# Interface changes in an antibody Fv against a Mammaliicoccus HxlR-type protein

A helical glutamate stands out at this site, held by hydrogen bonds from consecutive residues of an antibody loop. It belongs to the target, an HTH hxlR-type domain-containing protein from Mammaliicoccus, of which the sequence shown may be a single domain. All structures here are models, and every binding outcome is predicted from them rather than measured.

Target sequence: MTSINEVKIEQNINHLIQNYGIQLLNYMSDCERDEKALLSVFDKVDDQIIKASLELLKQNNLINIRTEEIMPPNIYYHLTKDGELILQMIYKFESLNFE

Starting Fv: VH: QVQLQQSGPGLVKPSGTLSLTCAVSGASLTDYGIWSWVRQSPGRGLEWIGGIDNRGATFYSPSLKSRVTMSVDQPKNQFSLHLTSVTAADTAVYYCARLGLVTGYWGQGTLVTVSS VL: DIQLTQSPSSLSVSVGDRVTITCRASQAINKNLAWYQQKPGKAPKLLLYAADSLQSGVPSRFSGSGSGTDFTLTISSLQPEDFATYYCQHYNVLMFFGGGTKVEIK

Folding the sequences together gives this model.
Amino acid sequence: MTSINEVKIEQNINHLIQNYGIQLLNYMSDCERDEKALLSVFDKVDDQIIKASLELLKQNNLINIRTEEIMPPNIYYHLTKDGELILQMIYKFESLNFE
Amino acid sequence: QVQLQQSGPGLVKPSGTLSLTCAVSGASLTDYGIWSWVRQSPGRGLEWIGGIDNRGATFYSPSLKSRVTMSVDQPKNQFSLHLTSVTAADTAVYYCARLGLVTGYWGQGTLVTVSS
Amino acid sequence: DIQLTQSPSSLSVSVGDRVTITCRASQAINKNLAWYQQKPGKAPKLLLYAADSLQSGVPSRFSGSGSGTDFTLTISSLQPEDFATYYCQHYNVLMFFGGGTKVEIK
């Protein structure tokens, strides 16, 4: 019988909270986002933090990119099915009350 | 639990600065989270102004961004709104709020009138 | 910016009536739409999120539907405490509200 790895679950949730991961997923939840618009919304957060968080979300298949072939190229971010699932689970967790 | 208590003047002169403060109890402004301001004018609907987190990052409504500043005073557990260059169109009831993805805690509301 | 258009702006209704309020977004917003109830002198109260998900403690006579651009709030049998103004709201990191629908006694 395989047990659940509670430490890994906690670490992943903490990374999403601490690095604007939840906000980034939420910002993409209604439509795909061009990179300029995304960075403008987060302009009071260090760009390196946002770009690192986007890369981690992409590496974990929670988001993906689409590149327009124009000059200069436009990059667009969108949620994957896994990203949508994670965000819906976060909504559900926020709605619970165990007190 | 989380409670939000607003303070600030209810009358502001045209071209002046609207300033409001929200004191928080039942939660700490050192914790992660975004603390928001929303307004509601007579005869208009609700309008989200923006929010600020514990690290000073801000997210402002695009239509108000050029006139809005928000700040956090962690020792006092308070956050504040400043809206510059006000006109009669800025007359509204102003709410501070803690708005999650699907939850919300709201202050009592403050009517701010811009005279003339 | 997203524009939300609510219809109607007001309704005169009786206790027991079925009430339907619509909200139209200026562009597709998936299911990122919430409904709020506001009574005079009170802060808004969340009723539904994700277009059709009922918030804890909200009576089951409230329901929502829609995706994309067209959304509906339904009150199956209006109760005396349901006379209020109802707002739709689109959310992501930014928030946008509809103009409101006042539901008042006939």

HC and LC mark residues of the antibody's heavy and light chains, numbered sequentially along each chain. At the start, CDR-H3 surrounds the glutamate, target E94, and rests against target Y91. CDR-H2 meets target Y20, while CDR-L1 and CDR-L3 gather around target D30.

## HC T58K

HC T58K gives a large predicted loss against the starting design. HC T58, in CDR-H2, only grazes target V41 and K44, and the lysine variant cannot be placed reliably on the target. A new positive charge near target K44 may be repulsive, although no dependable contacts confirm this.

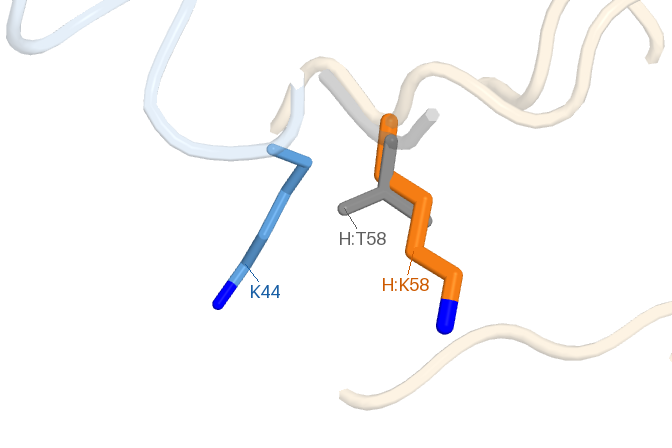
HC T58K beside target K44, with the old side chain in gray, the new one in orange and the target in blue. These views use one predicted model apiece and draw its polar contacts as dashes; the discussion ignores those that don't recur across predictions.

## HC D53L

With HC D53L, predicted binding is much weaker. The CDR-H2 aspartate forms a hydrogen bond with target Y20, whereas the leucine variant has no well-defined binding mode. Leucine is similar in size but cannot accept a hydrogen bond from the tyrosine hydroxyl, which suggests that this position needs polarity.

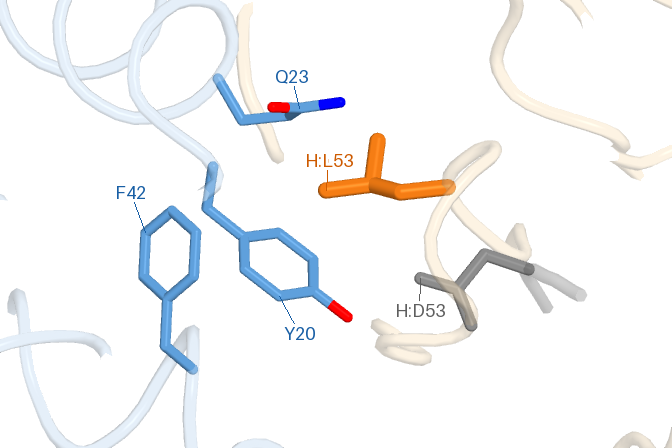
HC D53L, overlaid on the earlier design's pose, with target Y20, Q23 and F42.

## LC N92Y + V93Y

The calculation strongly disfavors LC N92Y + V93Y. In CDR-L3, LC N92 hydrogen-bonds to target D30, lies against target Y27 and bonds through its backbone to target N26. LC V93 nestles among target Q23, Y27, V41 and F42. The variant's placement is uncertain. Adjacent aromatic rings may crowd this close-fitting region, but neither change can be blamed individually.

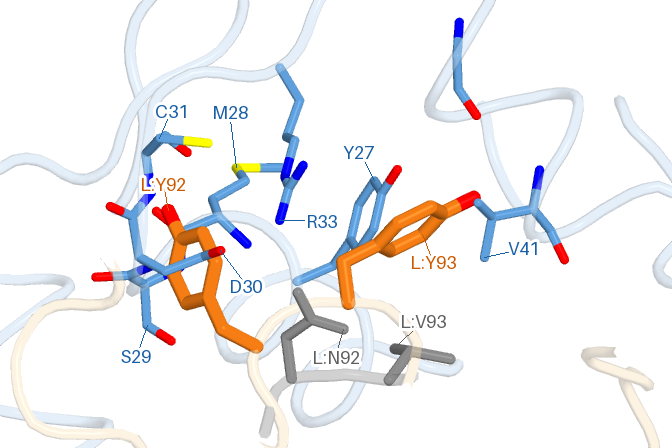
LC N92Y + V93Y, overlaid on the earlier design's pose, with target residues including Y27, D30, R33 and V41.

## HC L101G + LC L94S

Computed binding goes down sharply with HC L101G + LC L94S. HC L101, in CDR-H3, presses against target N26 and Y91, and its backbone bonds to target E94. LC L94, in CDR-L3, merely brushes target V41. No reliable complex emerges for the variant. Glycine removes a hydrophobic side chain and may loosen the loop, though the serine could also contribute.

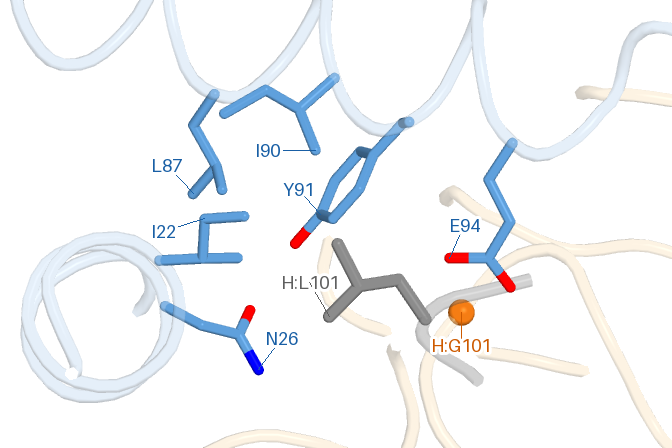
HC L101G, overlaid on the earlier design's pose, with target I22, N26, L87, I90, Y91 and E94.

## HC L101A

The HC L101A design is expected to be a much weaker binder, and its orientation on the target is unresolved. Alanine can still offer a backbone hydrogen bond to target E94 and is less flexible than glycine, but it lacks leucine's reach toward target N26 and Y91. Both substitutions therefore fit a need for hydrophobic bulk here.

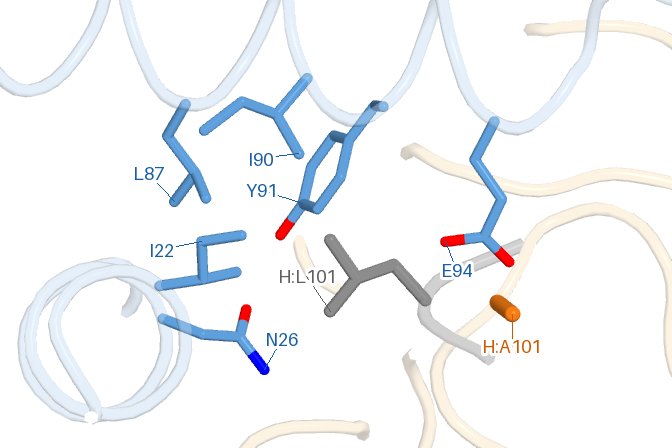
HC L101A, overlaid on the earlier design's pose, with target I22, N26, L87, I90, Y91 and E94.

## HC R55I + LC V93I

A large predicted loss follows HC R55I + LC V93I. HC R55, in CDR-H2, hydrogen-bonds to the backbone of target Q18 and to target Y20, and also leans on that tyrosine. Isoleucine has no side-chain donor for these bonds, while at LC 93 it adds a carbon in the space by target Y27, V41 and F42. The model does not settle on a binding mode, and the effects cannot be separated.

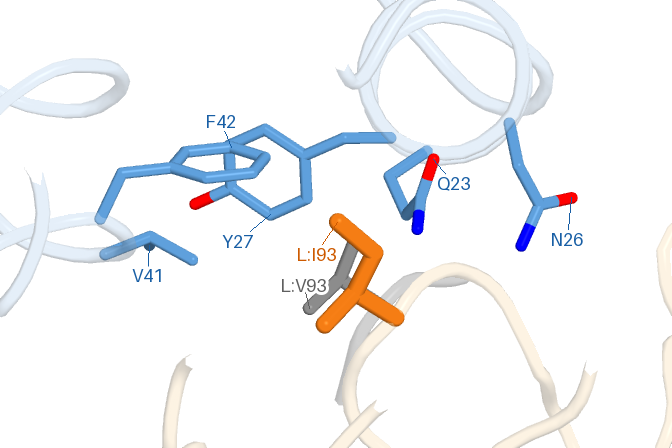
LC V93I with target Q23, N26, Y27, V41 and F42.

## HC T103R + LC V93T

Predicted binding is far weaker for HC T103R + LC V93T. HC T103, in CDR-H3, sits against target E94 and bonds to it through both backbone and hydroxyl. Arginine complements a glutamate in charge but may be too long for this arrangement. Threonine at LC 93 keeps valine's shape while bringing a hydroxyl into largely hydrophobic surroundings. Either could explain the result, as the variant yields no trustworthy contacts.

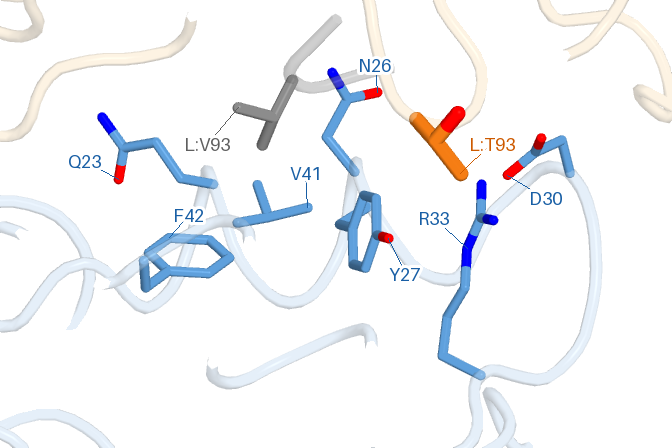
LC V93T, overlaid on the earlier design's pose, with target residues including Y27, V41 and F42.

## LC A28I

LC A28I is disfavored by the calculation. The CDR-L1 alanine makes only glancing contact with target D30, and the isoleucine variant is not placed with confidence. A branched hydrophobic group may be a poor neighbor for the carboxylate, but so slight a contact does not establish the cause.

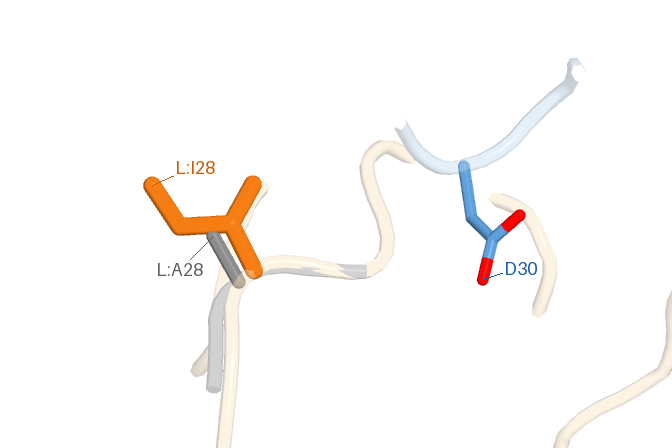
LC A28I beside target D30.

## LC A28I + N30G

For LC A28I + N30G, computed binding goes down steeply, again without a dependable complex. LC N30, in CDR-L1, hydrogen-bonds to the backbone of target S29 and rests on target D30, and glycine has no side chain to do either. The predicted loss is larger than with LC A28I alone, suggesting that the asparagine contributes. The starting Fv remains the best design so far.

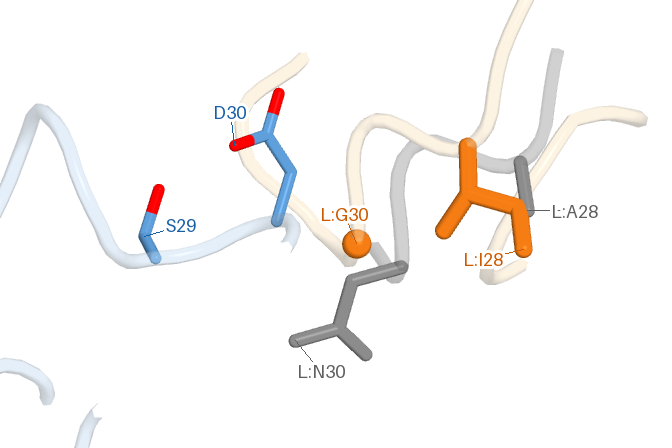
LC A28I + N30G with target S29 and D30.

## HC R55T

HC R55T brings a large predicted loss and leaves the binding mode undefined. Threonine can form hydrogen bonds, but it is probably too short to reach the backbone of target Q18 as arginine does. Together with the earlier isoleucine variant, this points to a need for a long hydrogen-bond donor.

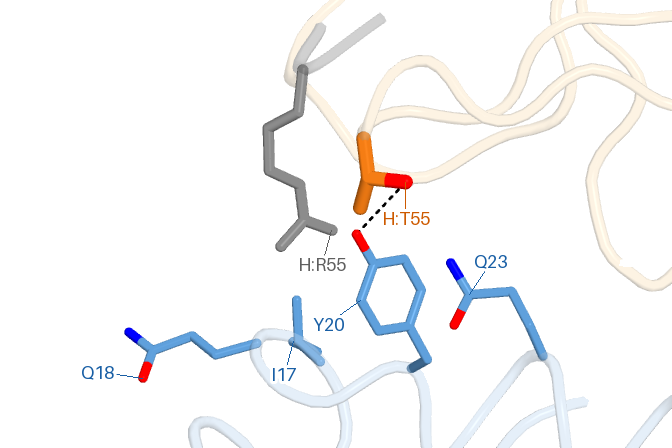
HC R55T with target I17, Q18, Y20 and Q23.

## LC A50V + Y91R

LC A50V + Y91R gives a predicted gain. LC A50, in CDR-L2, has no persistent target contact, whereas valine reaches the ring of target Y91. In CDR-L3, LC Y91 had rested against that same target residue, and the arginine replacing it only skims target N26.

Nearby contacts shift as well. LC I29 now touches target D30, and LC N32 trades its packing against target S29 and D30 for a hydrogen bond to D30. LC N92 bonds to the backbone of target N26 instead of engaging that residue through its own backbone. The gain may reflect the valine contact, the rearranged polar network or both. The pair is carried forward in the best design so far.

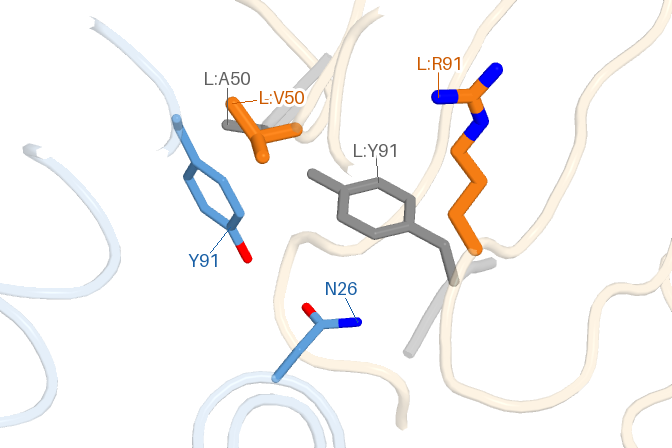
LC A50V + Y91R with target N26 and Y91.

## HC W35Y

Adding HC W35Y makes predicted binding stronger. Neither aromatic residue at this CDR-H1 position contacts the target consistently. Neighboring HC I34 gains a contact with target Q23, while HC Y32 loses its packing against target Q18 and HC R55 its packing against target Y20. The smaller ring may let the loop settle differently, so any benefit appears indirect. This change is also retained.

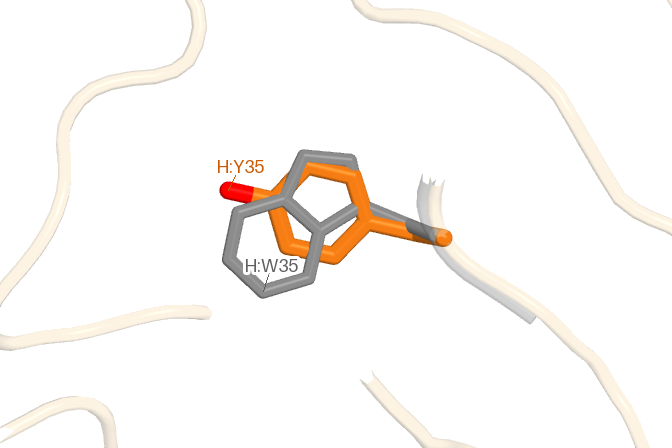
HC W35Y, with no target residue near enough to be drawn.

## HC T58D + LC N30H

Compared with the best design so far, HC T58D + LC N30H is expected to be a weaker binder. The aspartate turns a marginal contact with target K44 into a salt bridge. The histidine still lies against target D30, but its hydrogen bond moves from the backbone of target S29 to that of D30.

Elsewhere, HC I34 leaves target Q23, HC F59 leaves target F42, and LC N92 loses a bond to the backbone of target Y27. These losses may outweigh the salt bridge, though which change causes them is unknown. Neither is kept.

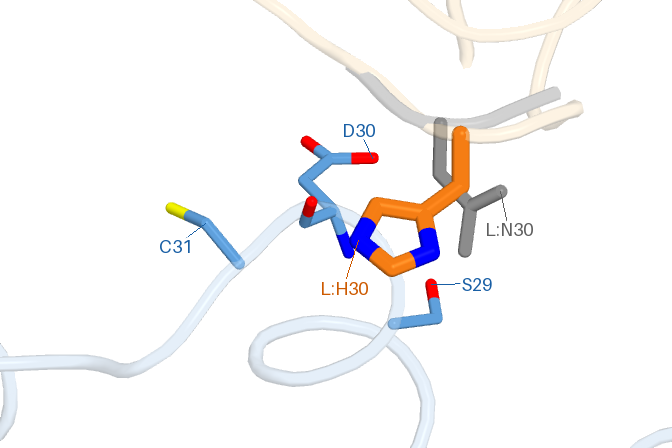
LC N30H with target S29, D30 and C31.

## HC R55I

On its own, HC R55I is strongly disfavored by the calculation. The arginine's hydrogen bond to the backbone of target Q18 disappears, and isoleucine scarcely reaches target Y20. HC I34 also loses target Q23. New contacts, from HC L101 to target I22 and from LC Y49 to target S95, evidently do not compensate. As with threonine, the likely deficit is a donor long enough to reach the target backbone.

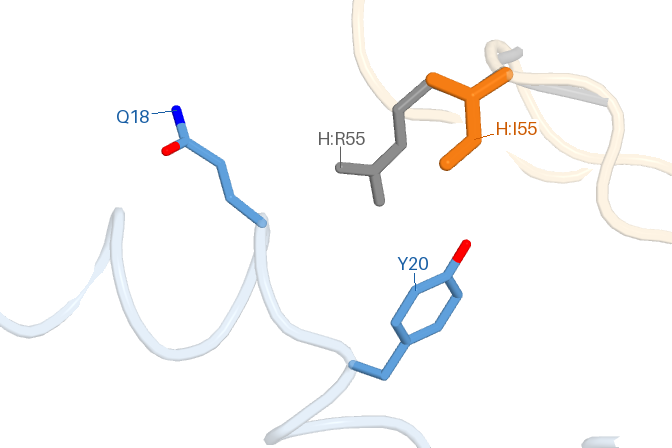
HC R55I with target Q18 and Y20.

## LC R91T

Computed binding goes down substantially with LC R91T. Arginine and threonine each make only faint contact with target N26, and LC N92 even gains packing against target Y27, so the contacts do not explain the loss. Arginine's length or charge may support the loop, or complement an acidic surface, in ways that threonine cannot.

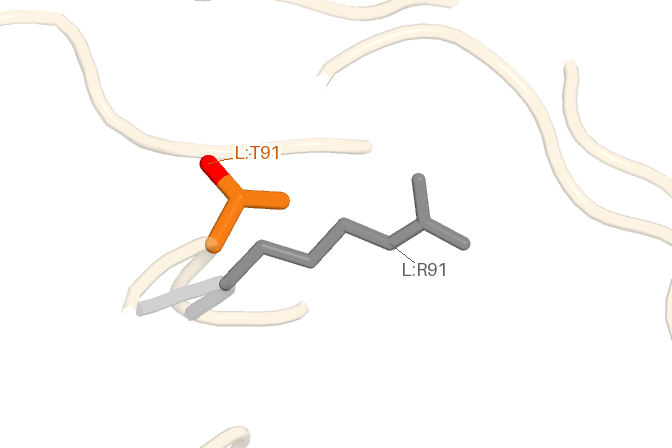
LC R91T, with no target residue near enough to be drawn.

## Final design

The best design overall carries HC W35Y and LC A50V + Y91R. Its predicted binding is much stronger than that of the starting Fv, and its interface is modeled with moderate confidence.

Final Fv: VH: QVQLQQSGPGLVKPSGTLSLTCAVSGASLTDYGIYSWVRQSPGRGLEWIGGIDNRGATFYSPSLKSRVTMSVDQPKNQFSLHLTSVTAADTAVYYCARLGLVTGYWGQGTLVTVSS VL: DIQLTQSPSSLSVSVGDRVTITCRASQAINKNLAWYQQKPGKAPKLLLYVADSLQSGVPSRFSGSGSGTDFTLTISSLQPEDFATYYCQHRNVLMFFGGGTKVEIK

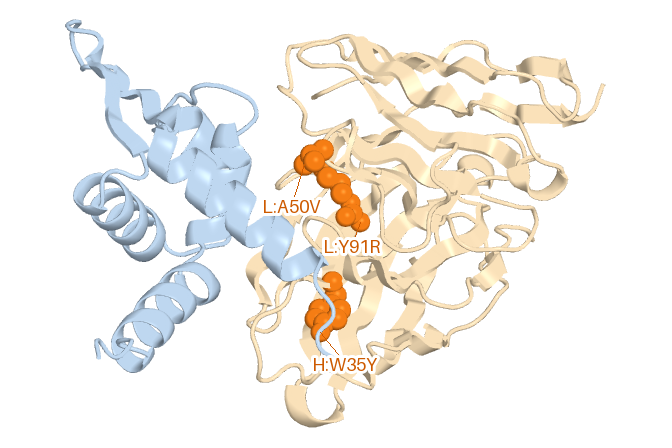
The whole final complex, with the target in pale blue, the Fv in pale orange and side chains that differ from the start as orange spheres.

## What the predictions favor at this site

Around target Y91 and E94, the predictions favor leucine's bulk at HC 101, with backbone bonds from HC 101–103 and the HC T103 hydroxyl holding the glutamate. Near target Q18 and Y20, they favor a long donor at HC 55 and an acceptor at HC 53. Target D30 is met by polar LC N30, N32, H90 and N92, while compact LC V93 and aromatic HC F59 cover the hydrophobic patch around target F42. HC K65 pairs with target D43, although that contact is untested.

Tyrosine at HC 35 and the pairing of valine at LC 50 with arginine at LC 91 are also favored, so positions with little direct contact deserve attention. The calculations argue against shrinking HC L101, HC R55 or LC R91, and against leucine at HC 53, lysine at HC 58 or isoleucine at LC 28. Changes at LC 93 are disfavored too, but only ever in combination with others. A new salt bridge is no guarantee of a predicted gain when established contacts are lost elsewhere.